The target is PTS sugar transporter subunit IIA from Paratractidigestivibacter faecalis.

Target sequence: MGLFDVFKKKSVPASDSIMVVAPVSGEVVQLCETDEPLFSSEALGKGVAIKPSDGTVYAPVAGTISVLMPHAVGVMTADGVEVLVHIGVETVNMKGEGFTSLVSQGDAVAVGQPLVEFDRQKIADAGYEDTVFVVITNTADLSAVAPVANGPASAGDLAVTVTK

Starting minibinder sequence: GIYFLRVKIDDFPSRKLSKEEAKEAVEEIKEKAREKVREIFKKEGIKDYEFQSIVVVLSKNGKAEAWARVKVIQ

Predicted complex (target, then binder):
Amino acid sequence: MGLFDVFKKKSVPASDSIMVVAPVSGEVVQLCETDEPLFSSEALGKGVAIKPSDGTVYAPVAGTISVLMPHAVGVMTADGVEVLVHIGVETVNMKGEGFTSLVSQGDAVAVGQPLVEFDRQKIADAGYEDTVFVVITNTADLSAVAPVANGPASAGDLAVTVTK
Amino acid sequence: GIYFLRVKIDDFPSRKLSKEEAKEAVEEIKEKAREKVREIFKKEGIKDYEFQSIVVVLSKNGKAEAWARVKVIQ
């Protein structure tokens, strides 16, 4: 053995990447560029933030609705990847006003399925930001979580890749 | 089977947090959520279970909600 040889005990699968699409149209920014420490520190997981141009959240992955609040929806893939979409900062204080859930906890959803409608004007009138956070909440259990989007995006554009 | 439990955590700091304090706060919320779930399951006589994940969502200033996904083996 001339060189130190790193044997992969498991092959690196080329097809293990899971695509997380943008759940809203808007301007993708990096989490570190945002002002809420729970998101910008990645304490809630790696991902991106999107400054929305439109008020519909679409499913970023196919899976099961695991978390459902007026301002937050979580989807768990069959592979065990957990994606949280959090609408705004402090928007829980609106007590659901301006938000319409289109699904129920436990529902199966397809990628791109509408999940939540939110009224951007009501959020702004209440004094809150409507930045949408897209985070992989079980980042620590995964081999890689890679934000790949930055700048203008449409709902359905690739935003994050996940390797189990 | 898989159980989803929503628990409220009232002991979340109401002051602005640094990025490092935010990481610590999230982990503290998760551990408090596990303790609450353990207490619920003890009262219900559920002894064989495994935490699969805990998702933290802010609910109100100074409060958090945790959504625990738990595999119950009965």

Every structure and binding outcome described here is a computational prediction, not a measurement.

## A22S

A22, in the binder's helix, rests against target P37 and L38. Is binding preserved in the A22S variant?

Prediction: Yes, essentially preserved. Serine touches the same two residues, suggesting room for a small hydroxyl group. The starting design remains the current lead.

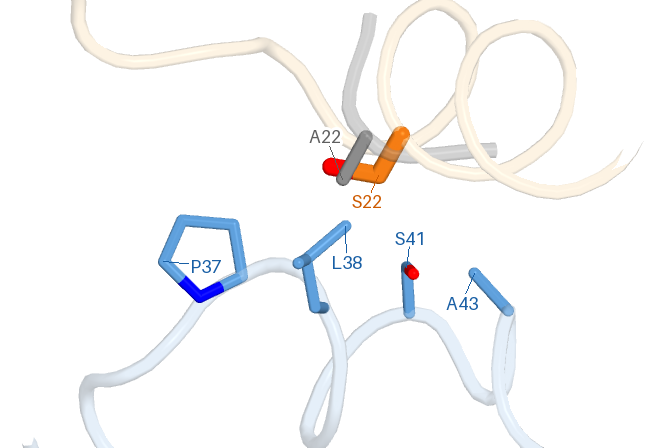
A22S near target P37 and L38, with the old side chain gray, the new one orange and target residues blue. The close-ups each come from a single predicted structure, whose polar contacts are dashed; only those that persist from model to model count as bonds in the text.

## V26Y

One helical turn along, binder V26 contacts target A43 and L44. Does V26Y weaken or strengthen the grip?

Prediction: It weakens it greatly, and no reliable bound arrangement emerges. A tyrosine ring is probably too bulky for the space valine fills.

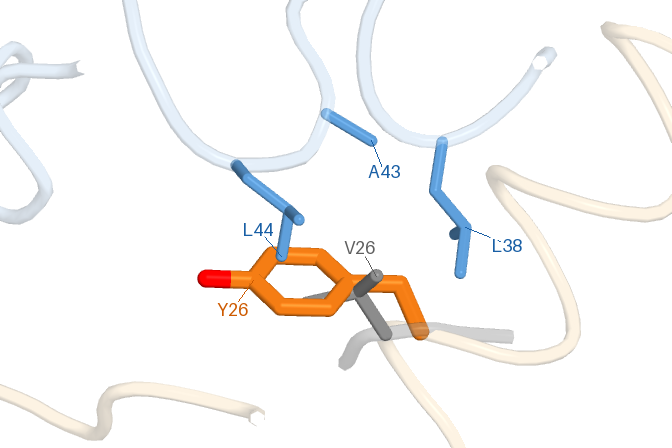
V26Y with target L38, A43 and L44.

## W67F

W67, on the binder's third strand, lies across target V67, L68, M69 and Q105. Would W67F strengthen the binder's hold?

Prediction: Yes, and this variant becomes the current lead. Phenylalanine keeps only target V67 and M69, so extra contact does not explain the gain. The smaller ring may sit more easily against these hydrophobic side chains.

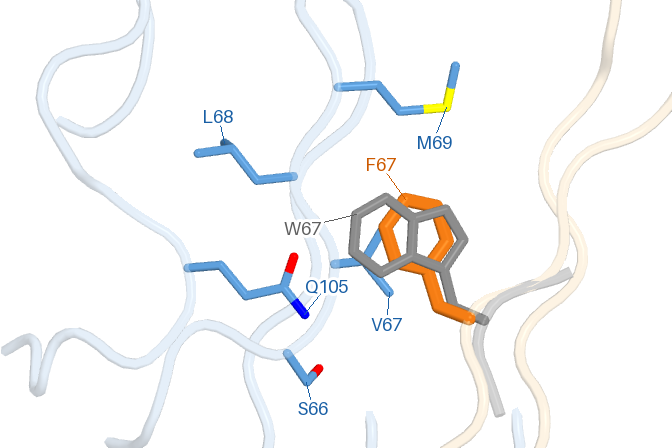
W67F with target V67, L68, M69 and Q105.

## K19N/L58Y/F67K

Binder K19, in the helix, touches target S40 and S41. L58, on the second strand, meets target L38, F39 and H86, while F67 covers target V67 and M69. Does K19N/L58Y/F67K improve binding?

Prediction: No, it makes binding far worse, with no dependable model of the complex. A charge at 67 or a large ring at 58 could disrupt hydrophobic packing, but the effects cannot be separated.

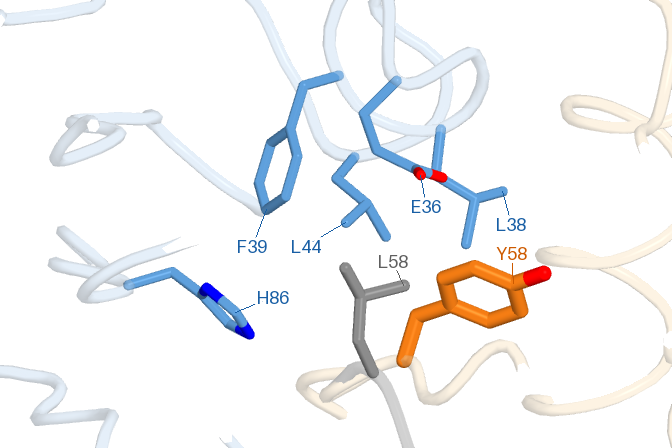
L58Y, one of this variant's mutations, with target L38, F39 and H86.

## K23E/S53Y/L58K

The binder's helical K23 touches target S41 and A43. On the second strand, S53 hydrogen-bonds to target E82, and L58 sits against target L38, F39 and H86. Is K23E/S53Y/L58K enhancing, neutral or detrimental for affinity?

Prediction: Strongly detrimental. The binder finds no convincing placement. Burying lysine among nonpolar residues is one plausible cause, though the charge reversal at 23 or added bulk at 53 could also matter.

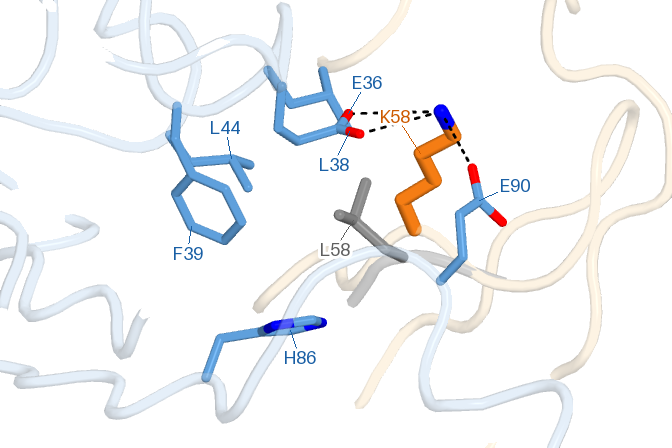
L58K, one of this variant's mutations, with target L38, F39, L44 and H86.

## K60E

K60, on the binder's second strand, lies close to target K95. Does K60E make a better or a worse binder?

Prediction: A better binder, and the new lead. Glutamate settles against K95, probably helping because repulsion between two positive charges gives way to attraction.

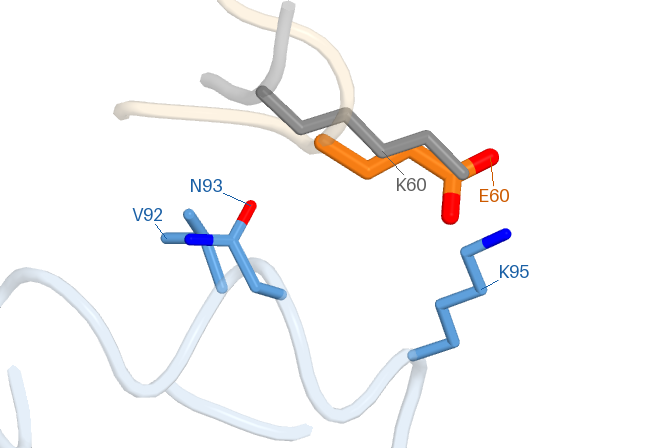
K60E with target V92, N93 and K95.

## E65V

E65, on the binder's third strand, leans on target M69. Does the E65V variant retain its binding?

Prediction: No, binding is reduced. Valine still touches M69, but binder V56 loses target L44, and binder L58 loses target H86 and a backbone hydrogen bond to target H71. The branched side chain may shift how the sheet sits.

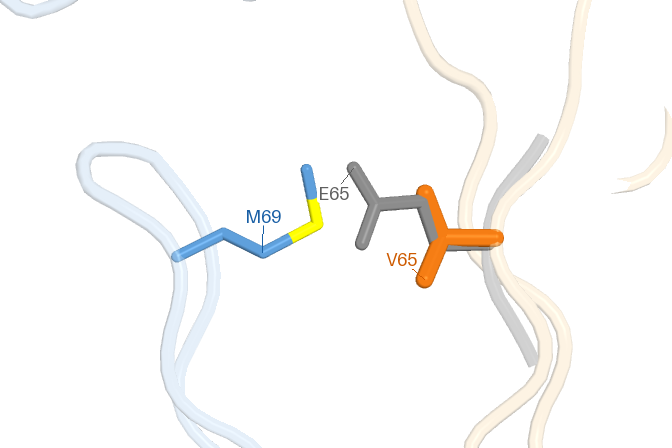
E65V with target M69.

## S59K/F67V/R69F

Binder S59, on the second strand, only grazes target M69 and V92. On the third, F67 contacts target V67 and M69, while R69 touches target M76 and forms a salt bridge with target E82. Is the grip weaker or stronger with S59K/F67V/R69F?

Prediction: Much weaker, with no trustworthy bound structure. Removing the salt bridge or crowding position 59 might be responsible, but no mutation can be singled out.

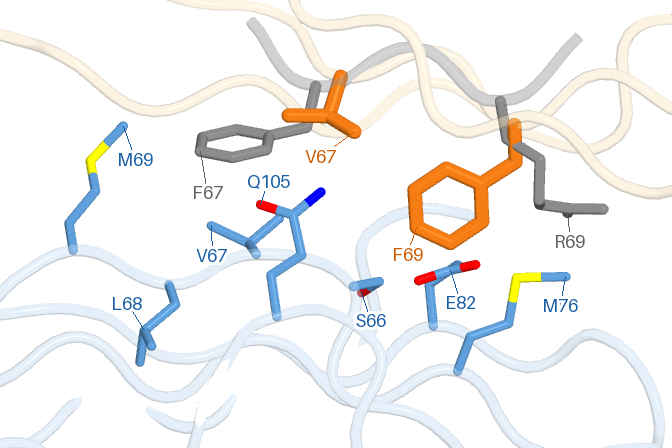
R69F and F67V with target V67, M69, M76 and E82.

## V57L

V57, on the binder's second strand, contacts target M69 and L84. Would V57L tighten the grip?

Prediction: No, it weakens it. Leucine keeps both partners and binder F4 gains target S66, but binder V56 and L58 lose the same contacts as with E65V. The longer side chain may nudge this strand out of position.

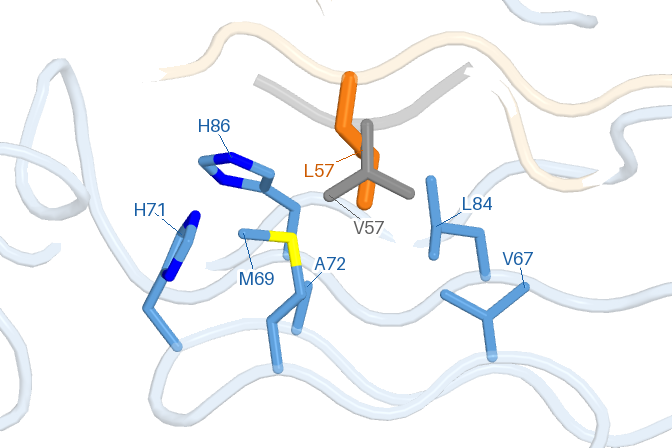
V57L with target M69, H71, L84 and H86.

## F4Y/L58P/F67A

F4, on the binder's first strand, touches target M76. Binder L58 contacts target L38 and H86, with its backbone hydrogen-bonded to target H71, and binder F67 covers target V67 and M69. Does F4Y/L58P/F67A improve binding?

Prediction: Yes, and all three mutations enter the current lead. Y4 reaches target S66, Q105 and G106, P58 nestles against target E36, L38, F39 and L44, and A67 retains target V67. Binder R6 picks up target M69, while the helix gives up some contacts. The sheet may have settled into a better fit, though this variant cannot apportion the credit.

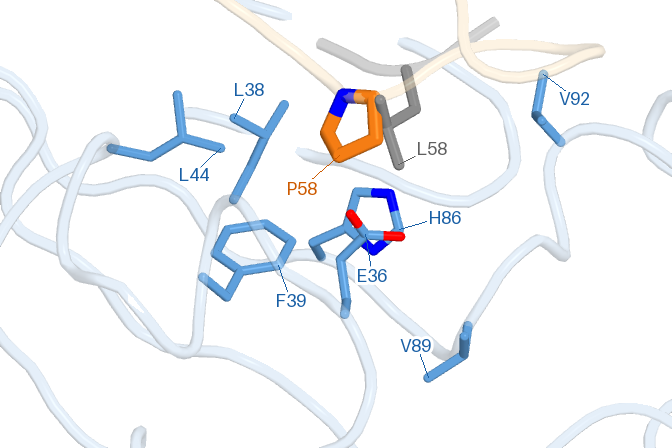
L58P, one of this variant's mutations, with target E36, L38, F39 and L44.

## P58M

Binder P58 now touches target E36, L38, F39 and L44. How would you classify the effect of P58M on affinity?

Prediction: Highly detrimental. Methionine keeps only L38. A long, flexible chain seems a poor substitute for proline's compact ring.

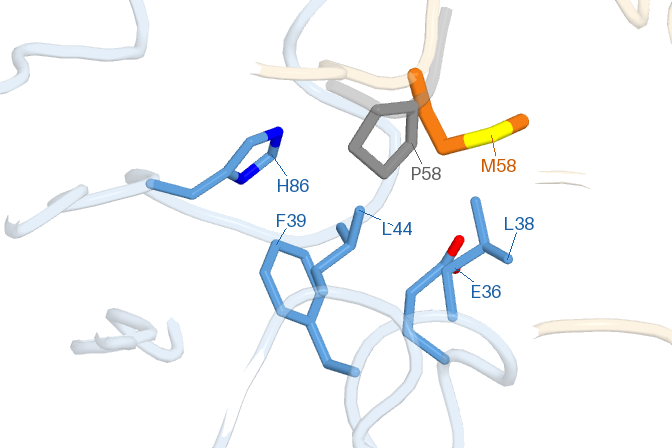
P58M with target E36, L38, F39 and L44.

## Y4L

Binder Y4 lies against target S66, Q105 and G106. Does Y4L yield a better or a worse binder?

Prediction: A far worse binder. Leucine touches only Q105, and binder P58 loses target E36. A flat aromatic ring probably covers this polar strand surface better than a shorter, branched side chain.

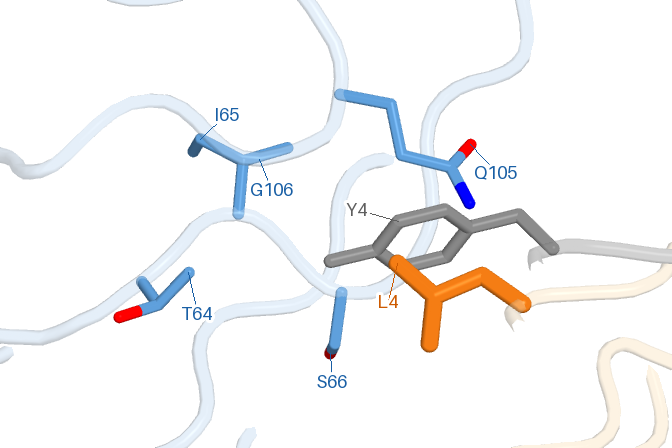
Y4L with target S66, Q105 and G106.

## V55M

V55, on the binder's second strand, sits against target V67, L84 and T137. Is binding maintained in the V55M variant?

Prediction: No, it is sharply reduced. Methionine adds target G74 and the helix gains contacts, but binder Y4, P58 and A67 lose target Q105, E36 and V67, respectively. Overfilling this site may tilt the binder.

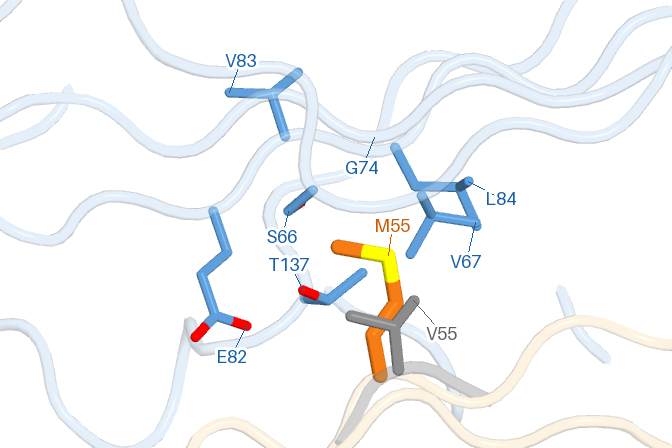
V55M with target V67, G74, L84 and T137.

## P58L

P58L restores the binder's original leucine where proline meets target E36, L38, F39 and L44. Does it weaken or strengthen the hold?

Prediction: It weakens it greatly. Leucine keeps E36 and L38, reaches target H86 and V89 and regains the backbone hydrogen bond to target H71, yet loses F39 and L44. This reversal isolates proline's value in the current lead. Since methionine also loses F39 and L44, fitting against that pair may be what counts.

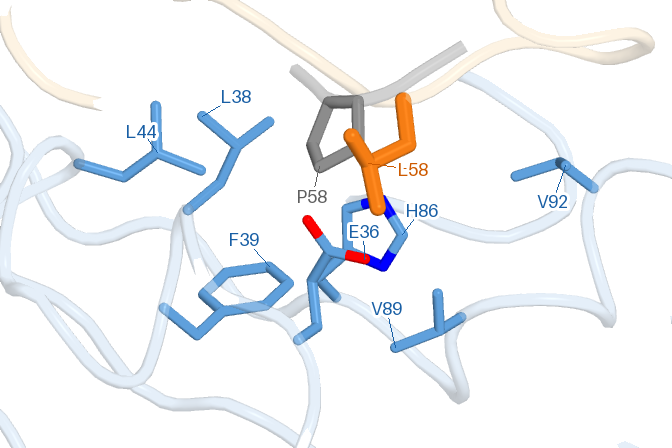
P58L with target L38, F39, L44, H86 and V89.

## S59Q

Binder S59 just brushes target V92. Would S59Q strengthen the grip?

Prediction: No, it weakens it severely. Glutamine makes fuller contact with V92, and binder E60 hydrogen-bonds to target N93. However, E60 loses the salt bridge it makes with target K95 in the current lead, and binder P58 loses target E36. A larger residue here probably displaces both neighbors.

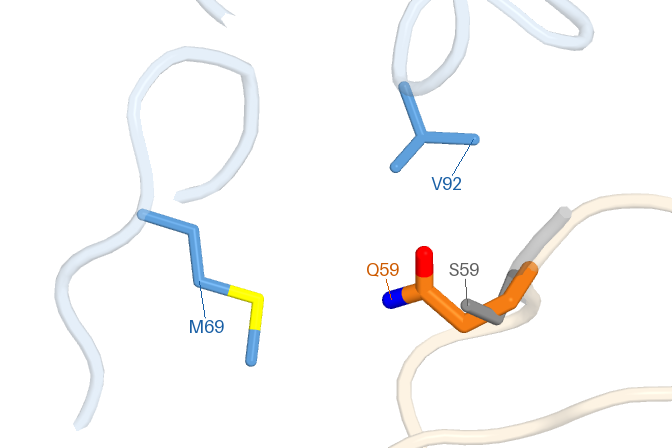
S59Q with target M69 and V92.

## K19R

K19, in the binder's helix, touches target S41. Does K19R improve binding?

Prediction: No, it is roughly neutral, so the current lead stands. Arginine keeps S41 and adds a salt bridge to target E42, which may be too exposed to water to contribute much.

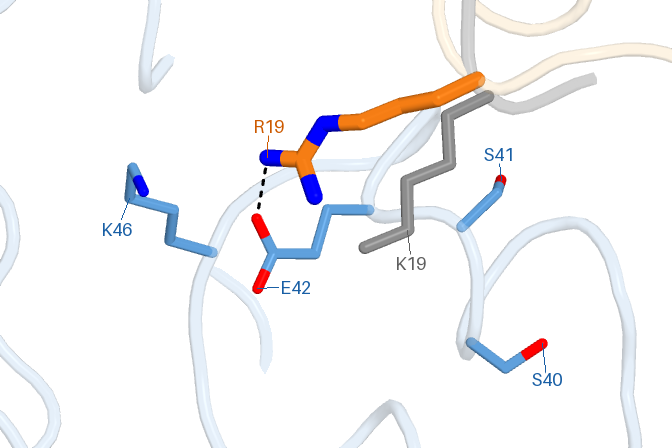
K19R with target S41 and E42.

## What this target wants

The best design is the F4Y/L58P/F67A variant, which also carries K60E. It is predicted to bind far better than the starting design, through a confidently modelled interface.

Final sequence: GIYYLRVKIDDFPSRKLSKEEAKEAVEEIKEKAREKVREIFKKEGIKDYEFQSIVVVPSENGKAEAAARVKVIQ

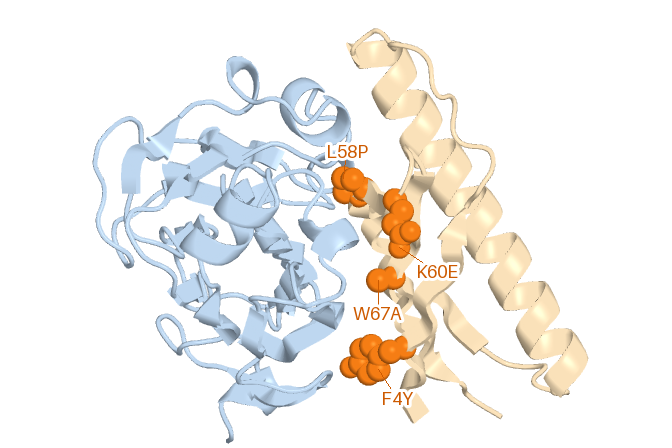
The final complex, with the target pale blue, the binder pale orange and side chains that differ from the start as orange spheres.

The predictions favor compact hydrophobic residues along the binder's second strand: valine at 55 against target V67, L84 and T137, valine at 57 against target M69, and proline at 58 against target L38, F39 and L44. In the helix, they favor valine over tyrosine at 26, facing target A43 and L44.

Around this core, they favor tyrosine at binder position 4 beside target S66, Q105 and G106, a small serine at 59, glutamate at 60 opposite target K95, and glutamate over valine at 65. Binder position 67 does not need tryptophan: phenylalanine scores better, and alanine serves in the final combination. Positions 19 and 22 tolerate the conservative changes tried.

The main thing to avoid is extra bulk at binder positions 26, 55, 57, 58 and 59, along with a positive charge facing target K95. In these models, a new contact is often worth less than the neighboring contacts it disturbs.